The target is a DUF2922 domain-containing protein from Bacillota.

Target sequence: METTRVLEMTFTTELNKKHVIRVADARSDITASEVAEAMDNIISKNIFSGTGGELVEKEKAQLITTQVEEFEIL

Starting minibinder sequence: SNYEMSIKEKIKKGSNQDNVDIESMSKKEIFKLYLKIQRETVKNLKKFIPVLVPKKAIEKNLKLLLKELKKSRKRFLKRLKKMQ

Backbone model:
């Protein structure tokens, strides 16, 4: 069985659009506090932008877990 | 909100320095300052990425985020060229 985890951090932008930054292979035991601090760091450095301008506010974060179970076919 | 910060506002915010005389700077100087800010941002990414991912995934995630920074730099340069 294969398990993968992607952290999706969603921000509101200057022009009131949504921007998602994804972290691949996130830790299974990450905490909301760790994620919130990372998102605040990203906003404070004003380092990412898209069609909606710079990131201004944290909106949400999700740890998306995918499990793959392979059946043996004889 | 329907407001996007001007080039000068972005640089002042990103530099964290109130004594930057942005109004007297050429476009070339502004771009050099922007690149300095991006280098400081990369240093910060190296600090928080290990908090979110296991050690073996750090390099992969750094590369992904650096690609996002490259897109932001391209957009910034386009806006800078249009600045009066």
């Amino acid at each position: 069985m294969e398990t993968t985890r992607v952290l999706e951090m969603t921000f509101t932008t200057e022009l009131n659009k949504k921007h998602v930054i994804r972290v691949a292979d996130a830790r299974s035991d990450i905490t909301a506090s760790e994620v919130a601090e990372a998102m605040d760091n990203i906003i404070s450095k004003n380092i990412f932008s898209g069609t909606g301008g710079e990131l201004v506010e944290k909106e949400k974060a999700q740890l998306i877990t995918t499990q793959v179970e392979e059946f043996e076919i004889l | 909100s329907n407001y996007e910060m001007s080039i000068k506002e972005k640089i002042k915010k990103g530099s964290n320095q109130d004594n930057v005389d942005i109004e007297s700077m050429s476009k070339k100087e502004i771009f050099k300052l922007y690149l300095k800010i991006q280098r400081e941002t990369v240093k910060n990414l190296k600090k928080f990425i290990p908090v979110l991912v296991p050690k073996k995934a750090i390099e992969k995630n750094l590369k992904l985020l650096l690609k996002e920074l490259k897109k932001s730099r391209k957009r910034f340069l386009k806006r800078l060229k249009k600045m009066q």

All structures and changes in binding described here are computed predictions, with no measurement to confirm them.

Round 1. Introducing E4R into the binder's N-terminal loop leaves its predicted affinity about unchanged. E4 lies against target G53 and near the like-charged target E14, with which arginine instead forms a salt bridge. The G53 contact goes, however, as does that of binder M5 with target E54, which may cancel the benefit. The starting sequence remains the working design.

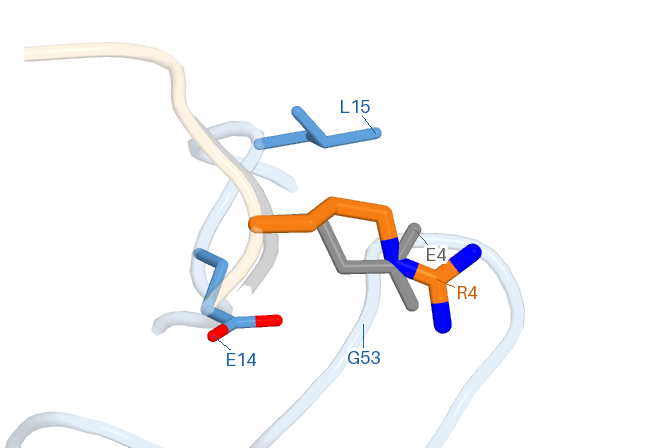
E4R beside target E14, L15 and G53, with the old side chain gray, the new one orange and target residues blue. Throughout, dashed lines are the polar contacts of just the one model drawn; only those that persist from model to model count as bonds in the text.

Round 2. The A57S/N61F variant, altered in helix 3, is expected to lose affinity. S57 adds a hydrogen bond to target D25, but F61 keeps only the packing against target V23, giving up asparagine's contact and backbone hydrogen bond with target A24. Binder F48 and L52 also lose some packing. The missing hydrogen bond is a plausible cause, though the mutations are not tested separately.

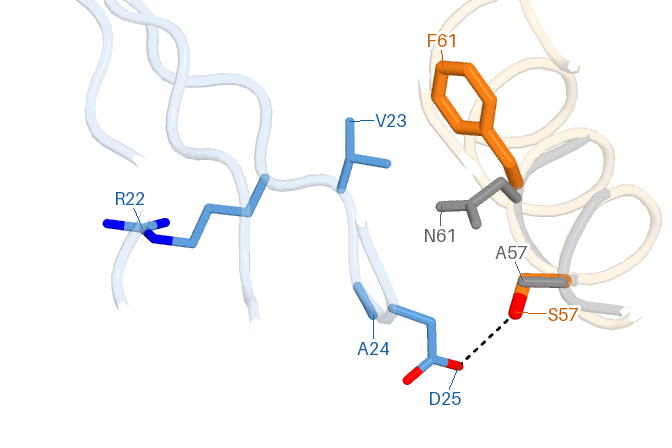
A57S/N61F with target R22, V23, A24 and D25.

Round 3. Given E4M/V53I, the model expects greatly diminished binding, and no reliable placement on the target emerges. In the working design, loop residue V53 only grazes target V23 through R27. There may be little room for a larger side chain, but that effect cannot be separated from the change at binder position 4.

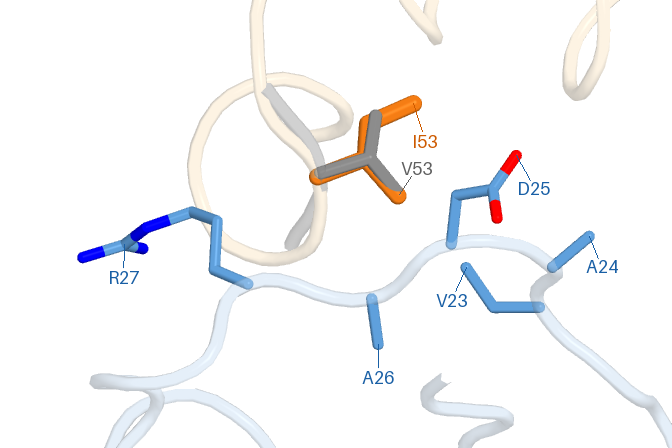
V53I beside the target stretch from V23 to R27.

Round 4. Modeling suggests that, upon V51W in helix 2, the binder loses affinity. The hydrogen bond from its backbone to target R27 survives, but tryptophan rests on target E37 where valine rests on E34, and binder N61 comes away from target V23. The large ring seems a poor fit for valine's place.

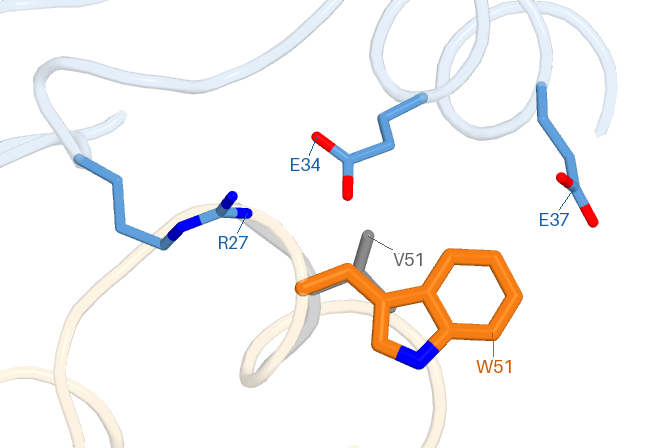
V51W with target R27, E34 and E37.

Round 5. In simulations of the complex, the L45A/V53H variant is predicted to bind far less favorably than the working design, with no dependable binding geometry. Before mutation, L45 in helix 2 brushes target F48, and binder V53 skirts target V23 through R27. Alanine might weaken the helix's packing, or histidine might crowd the loop; such light contacts cannot settle it.

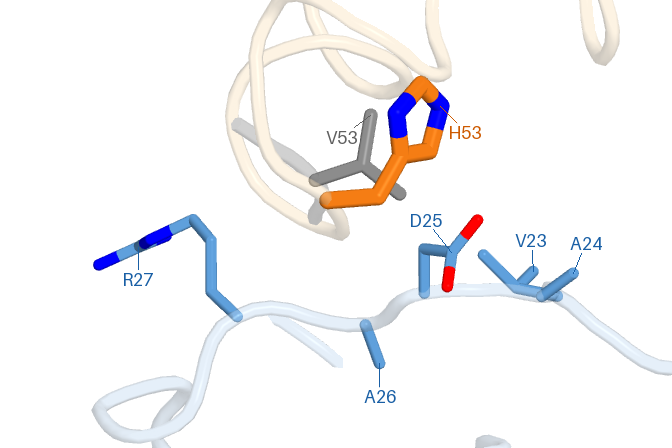
V53H with target V23, A24, D25, A26 and R27.

Round 6. Introducing T41Y/A57L sharply decreases predicted affinity and leaves the binder's position uncertain. In the working design, T41 in helix 2 sits against target K45 and I47, while A57 in helix 3 just reaches target A24 and D25. Both mutations add bulk, so crowding at either site is possible.

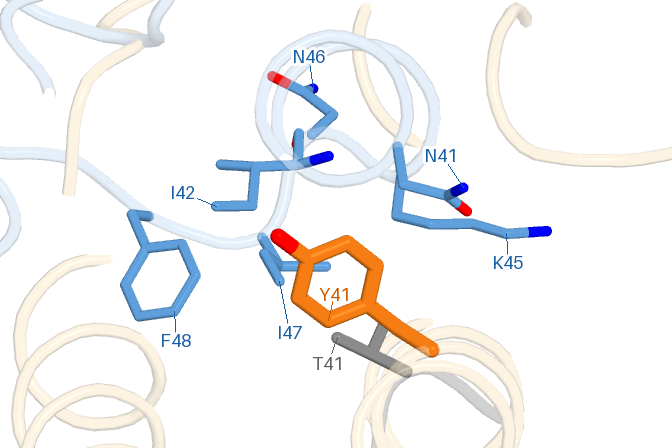
T41Y, with the variant overlaid on the earlier design's pose, near target N41, I42, K45, N46, I47 and F48.

Round 7. The V51A variant is predicted to lose affinity. Alanine keeps the backbone hydrogen bond to target R27 but no longer reaches target E34. Binder F48 shifts from target A38 and I42 to E37, and binder L52 leaves target L7, although binder Y34 gains a hydrogen bond to the target I47 backbone. Together with round 4, this suggests that position 51 suits a side chain of about valine's size.

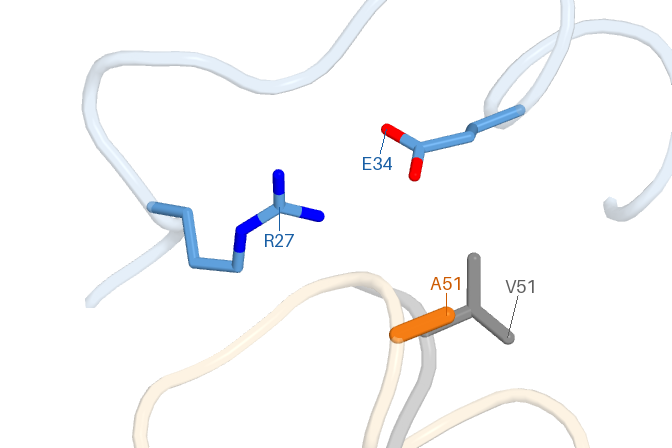
V51A with target R27 and E34.

Round 8. Given R75H in helix 3, the model expects essentially unaltered binding. Like arginine, histidine lies against target G50 and hydrogen bonds to its backbone, and it also touches target S49. Either polar side chain appears able to serve this loop. The working design keeps R75.

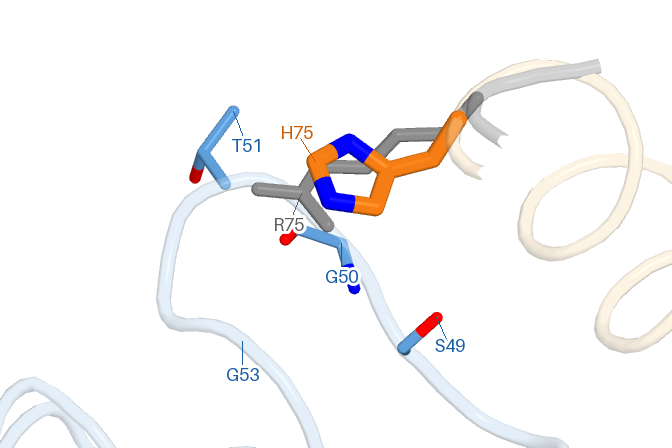
R75H with target S49, G50, T51 and G53.

Round 9. Modeling suggests that, upon E68A in helix 3, the binder loses a great deal of affinity. Glutamate leans on target F48, whereas alanine makes no lasting target contact. Binder M5, K13 and N61 lose interactions with target E14, N46 and V23, respectively, while binder K13 now pairs with target E14 and binder P54 meets target R27. A long side chain at 68 may help hold the whole binder in register.

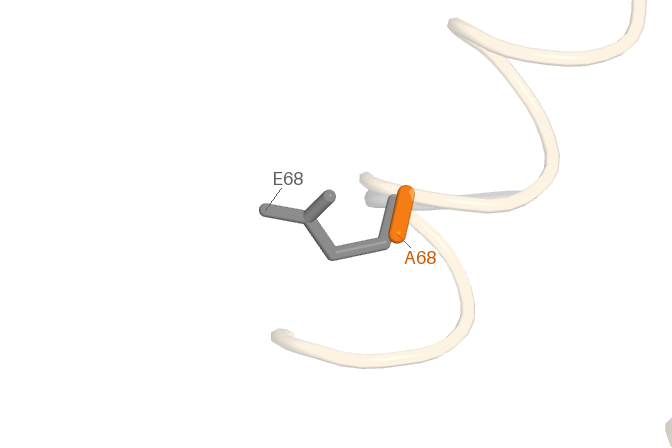
E68A, with the old binder overlaid on the new pose and no target residue close enough to draw.

Round 10. In the computed complex, the N61Y variant is expected to bind far less favorably than the working design and cannot be placed with confidence. Asparagine fits against target V23 and A24 and hydrogen bonds to the A24 backbone. As round 2 also hints, an aromatic ring seems a poor substitute for a small amide beside this backbone.

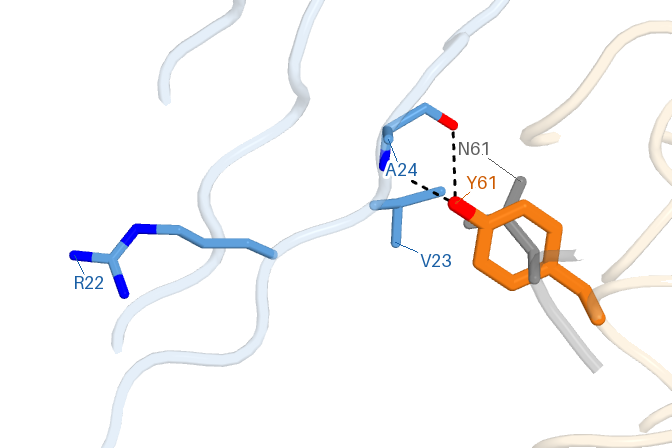
N61Y with target R22, V23 and A24.

Round 11. Introducing Y3H into the N-terminal loop leaves predicted affinity much the same. Both rings only skim target E14 and L15, so there is probably little to gain or lose in the exchange. The working design is still the starting sequence.

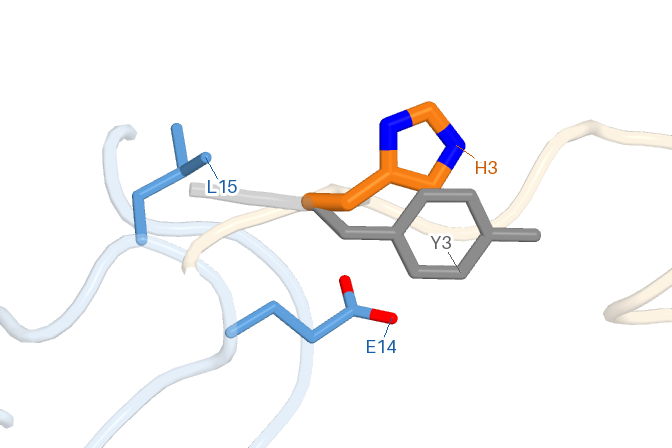
Y3H with target E14 and L15.

Round 12. The N44M variant, changed in helix 2, is expected to gain affinity. Asparagine hydrogen bonds to target N41 and touches target K45; methionine gives up that bond and lies along target N41, I42 and K45. A flexible, nonpolar chain that reaches I42 plausibly suits this helix face better. Binder E40 also gains a salt bridge to target K45, and the binder K10 backbone bonds to target N46, while binder M5 leaves target E54. N44M enters the working design.

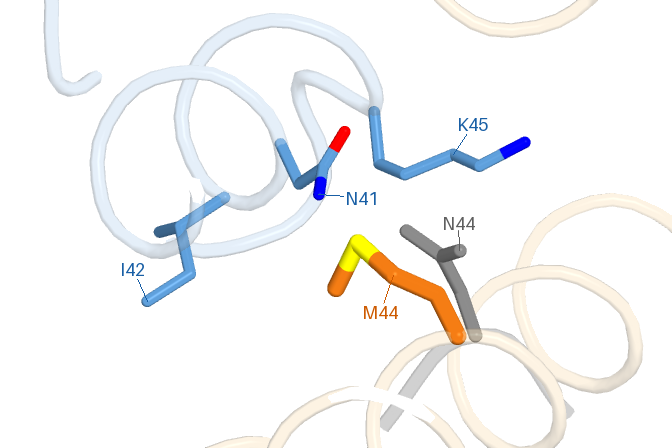
N44M with target N41, I42 and K45.

Round 13. Given E68R, the model expects diminished binding relative to the new working design. Arginine keeps the packing against target F48 and adds hydrogen bonds to target H19 and the V20 backbone, and binder Y3, M5 and K10 pick up contacts. Yet binder I37 loses target I47, and binder S72 loses target F48 and its bond to the S49 backbone. The looser hold on this target loop may outweigh the gains, and E68 stays.

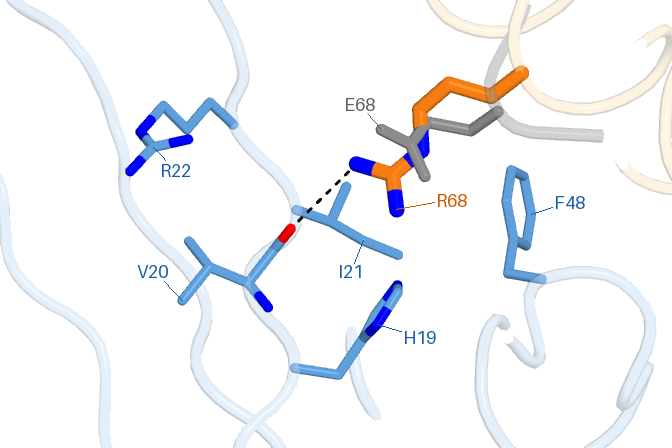
E68R with target H19, V20, I21, R22 and F48.

Round 14. Modeling suggests that, upon Y3K/E4R, the binder gains affinity. K3, like tyrosine, hardly meets target E14. R4 replaces a like-charge pairing with salt bridges to target E14 and E54 and lies against target E14 and L15, while binder K10 adds a bond to the target N46 backbone. Positive charge plausibly suits this acidic patch. Since E4R alone is neutral in round 1, the gain may depend on K3, on the M44 background or on both. Both mutations are carried forward.

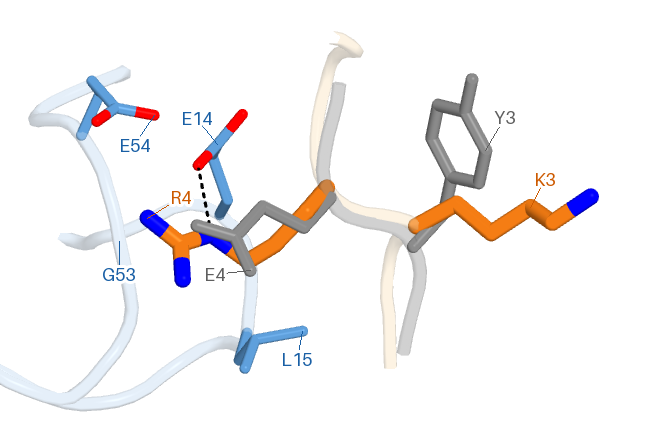
Y3K/E4R with target E14, L15, G53 and E54.

Round 15. In simulations of the complex, the K10S variant is predicted to bind more favorably than the working design. This helix 1 lysine forms a salt bridge with target E54 and bonds to the target N46 backbone. Serine instead hydrogen bonds to both residues' side chains, keeping the bond from its own backbone to N46. Binder R4 gains contact with target G53, while binder Q38 leaves target I47. A short polar side chain may let this region sit more snugly. K10S is kept.

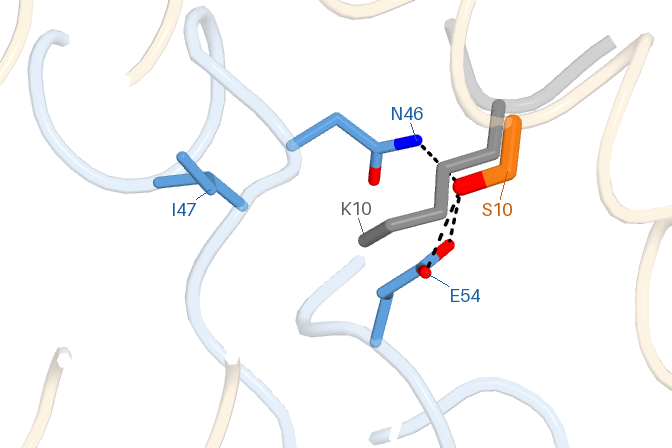
K10S with target N46, I47 and E54.

Round 16. Introducing M44W decreases predicted affinity. Tryptophan keeps methionine's contacts with target N41, I42 and K45 and extends to I47, and binder L52 and E68 gain packing. However, binder Y34 and I37 lose target I47, and the salt bridge from binder E40 to target K45 breaks. The ring appears to displace useful neighbors, so M44 stays.

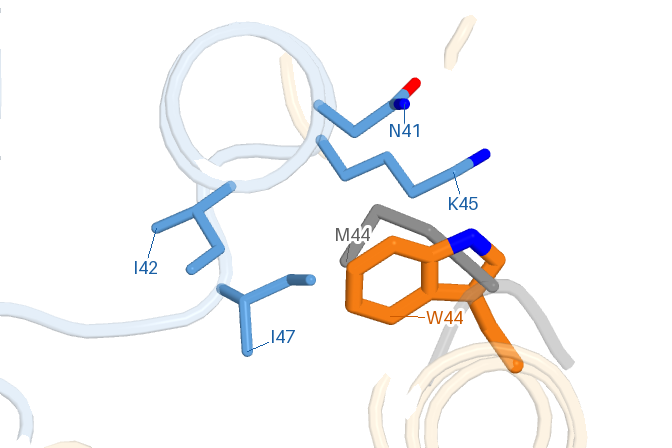
M44W with target N41, I42, K45 and I47.

The best design carries Y3K/E4R/K10S/N44M. It is predicted to bind far better than the start, with a confidently modelled interface.

Final sequence: SNKRMSIKESIKKGSNQDNVDIESMSKKEIFKLYLKIQRETVKMLKKFIPVLVPKKAIEKNLKLLLKELKKSRKRFLKRLKKMQ

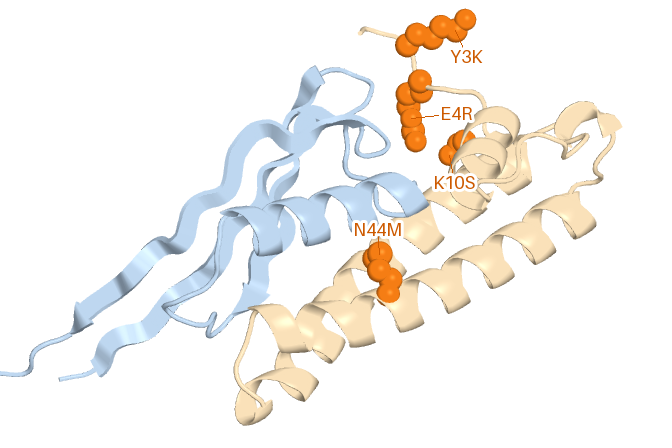
The final complex, with the target pale blue, the binder pale orange and the side chains that differ from the start as orange spheres.

The predictions favor a binder that covers the target's nonpolar patches with well-fitted side chains. Binder M44 and F48 cover the target helix around I42, and binder L52 meets target L7 and V23. Binder Y34, I37, T41, L45, E68, L69 and S72 surround target I47 and F48. Flexible methionine is preferred at 44 and valine at 51. At 68, glutamate, which in the final design also hydrogen bonds to target H19, fares better than alanine or arginine.

Around this core, the predictions favor polar matches: binder N61 at the target A24 backbone, the binder V51 and L52 backbone at target R27, a small hydrogen-bonding residue at 10 between target N46 and E54, and, with M44 present, a positively charged N-terminal loop facing target E14. Positions 3 and 75 tolerate histidine. The predictions disfavor aromatic rings at 61, tryptophan at 44 or 51, and alanine at 51 or 68. Added bulk at 41, 53 or 57 is also suspect, though that evidence comes only from paired mutations.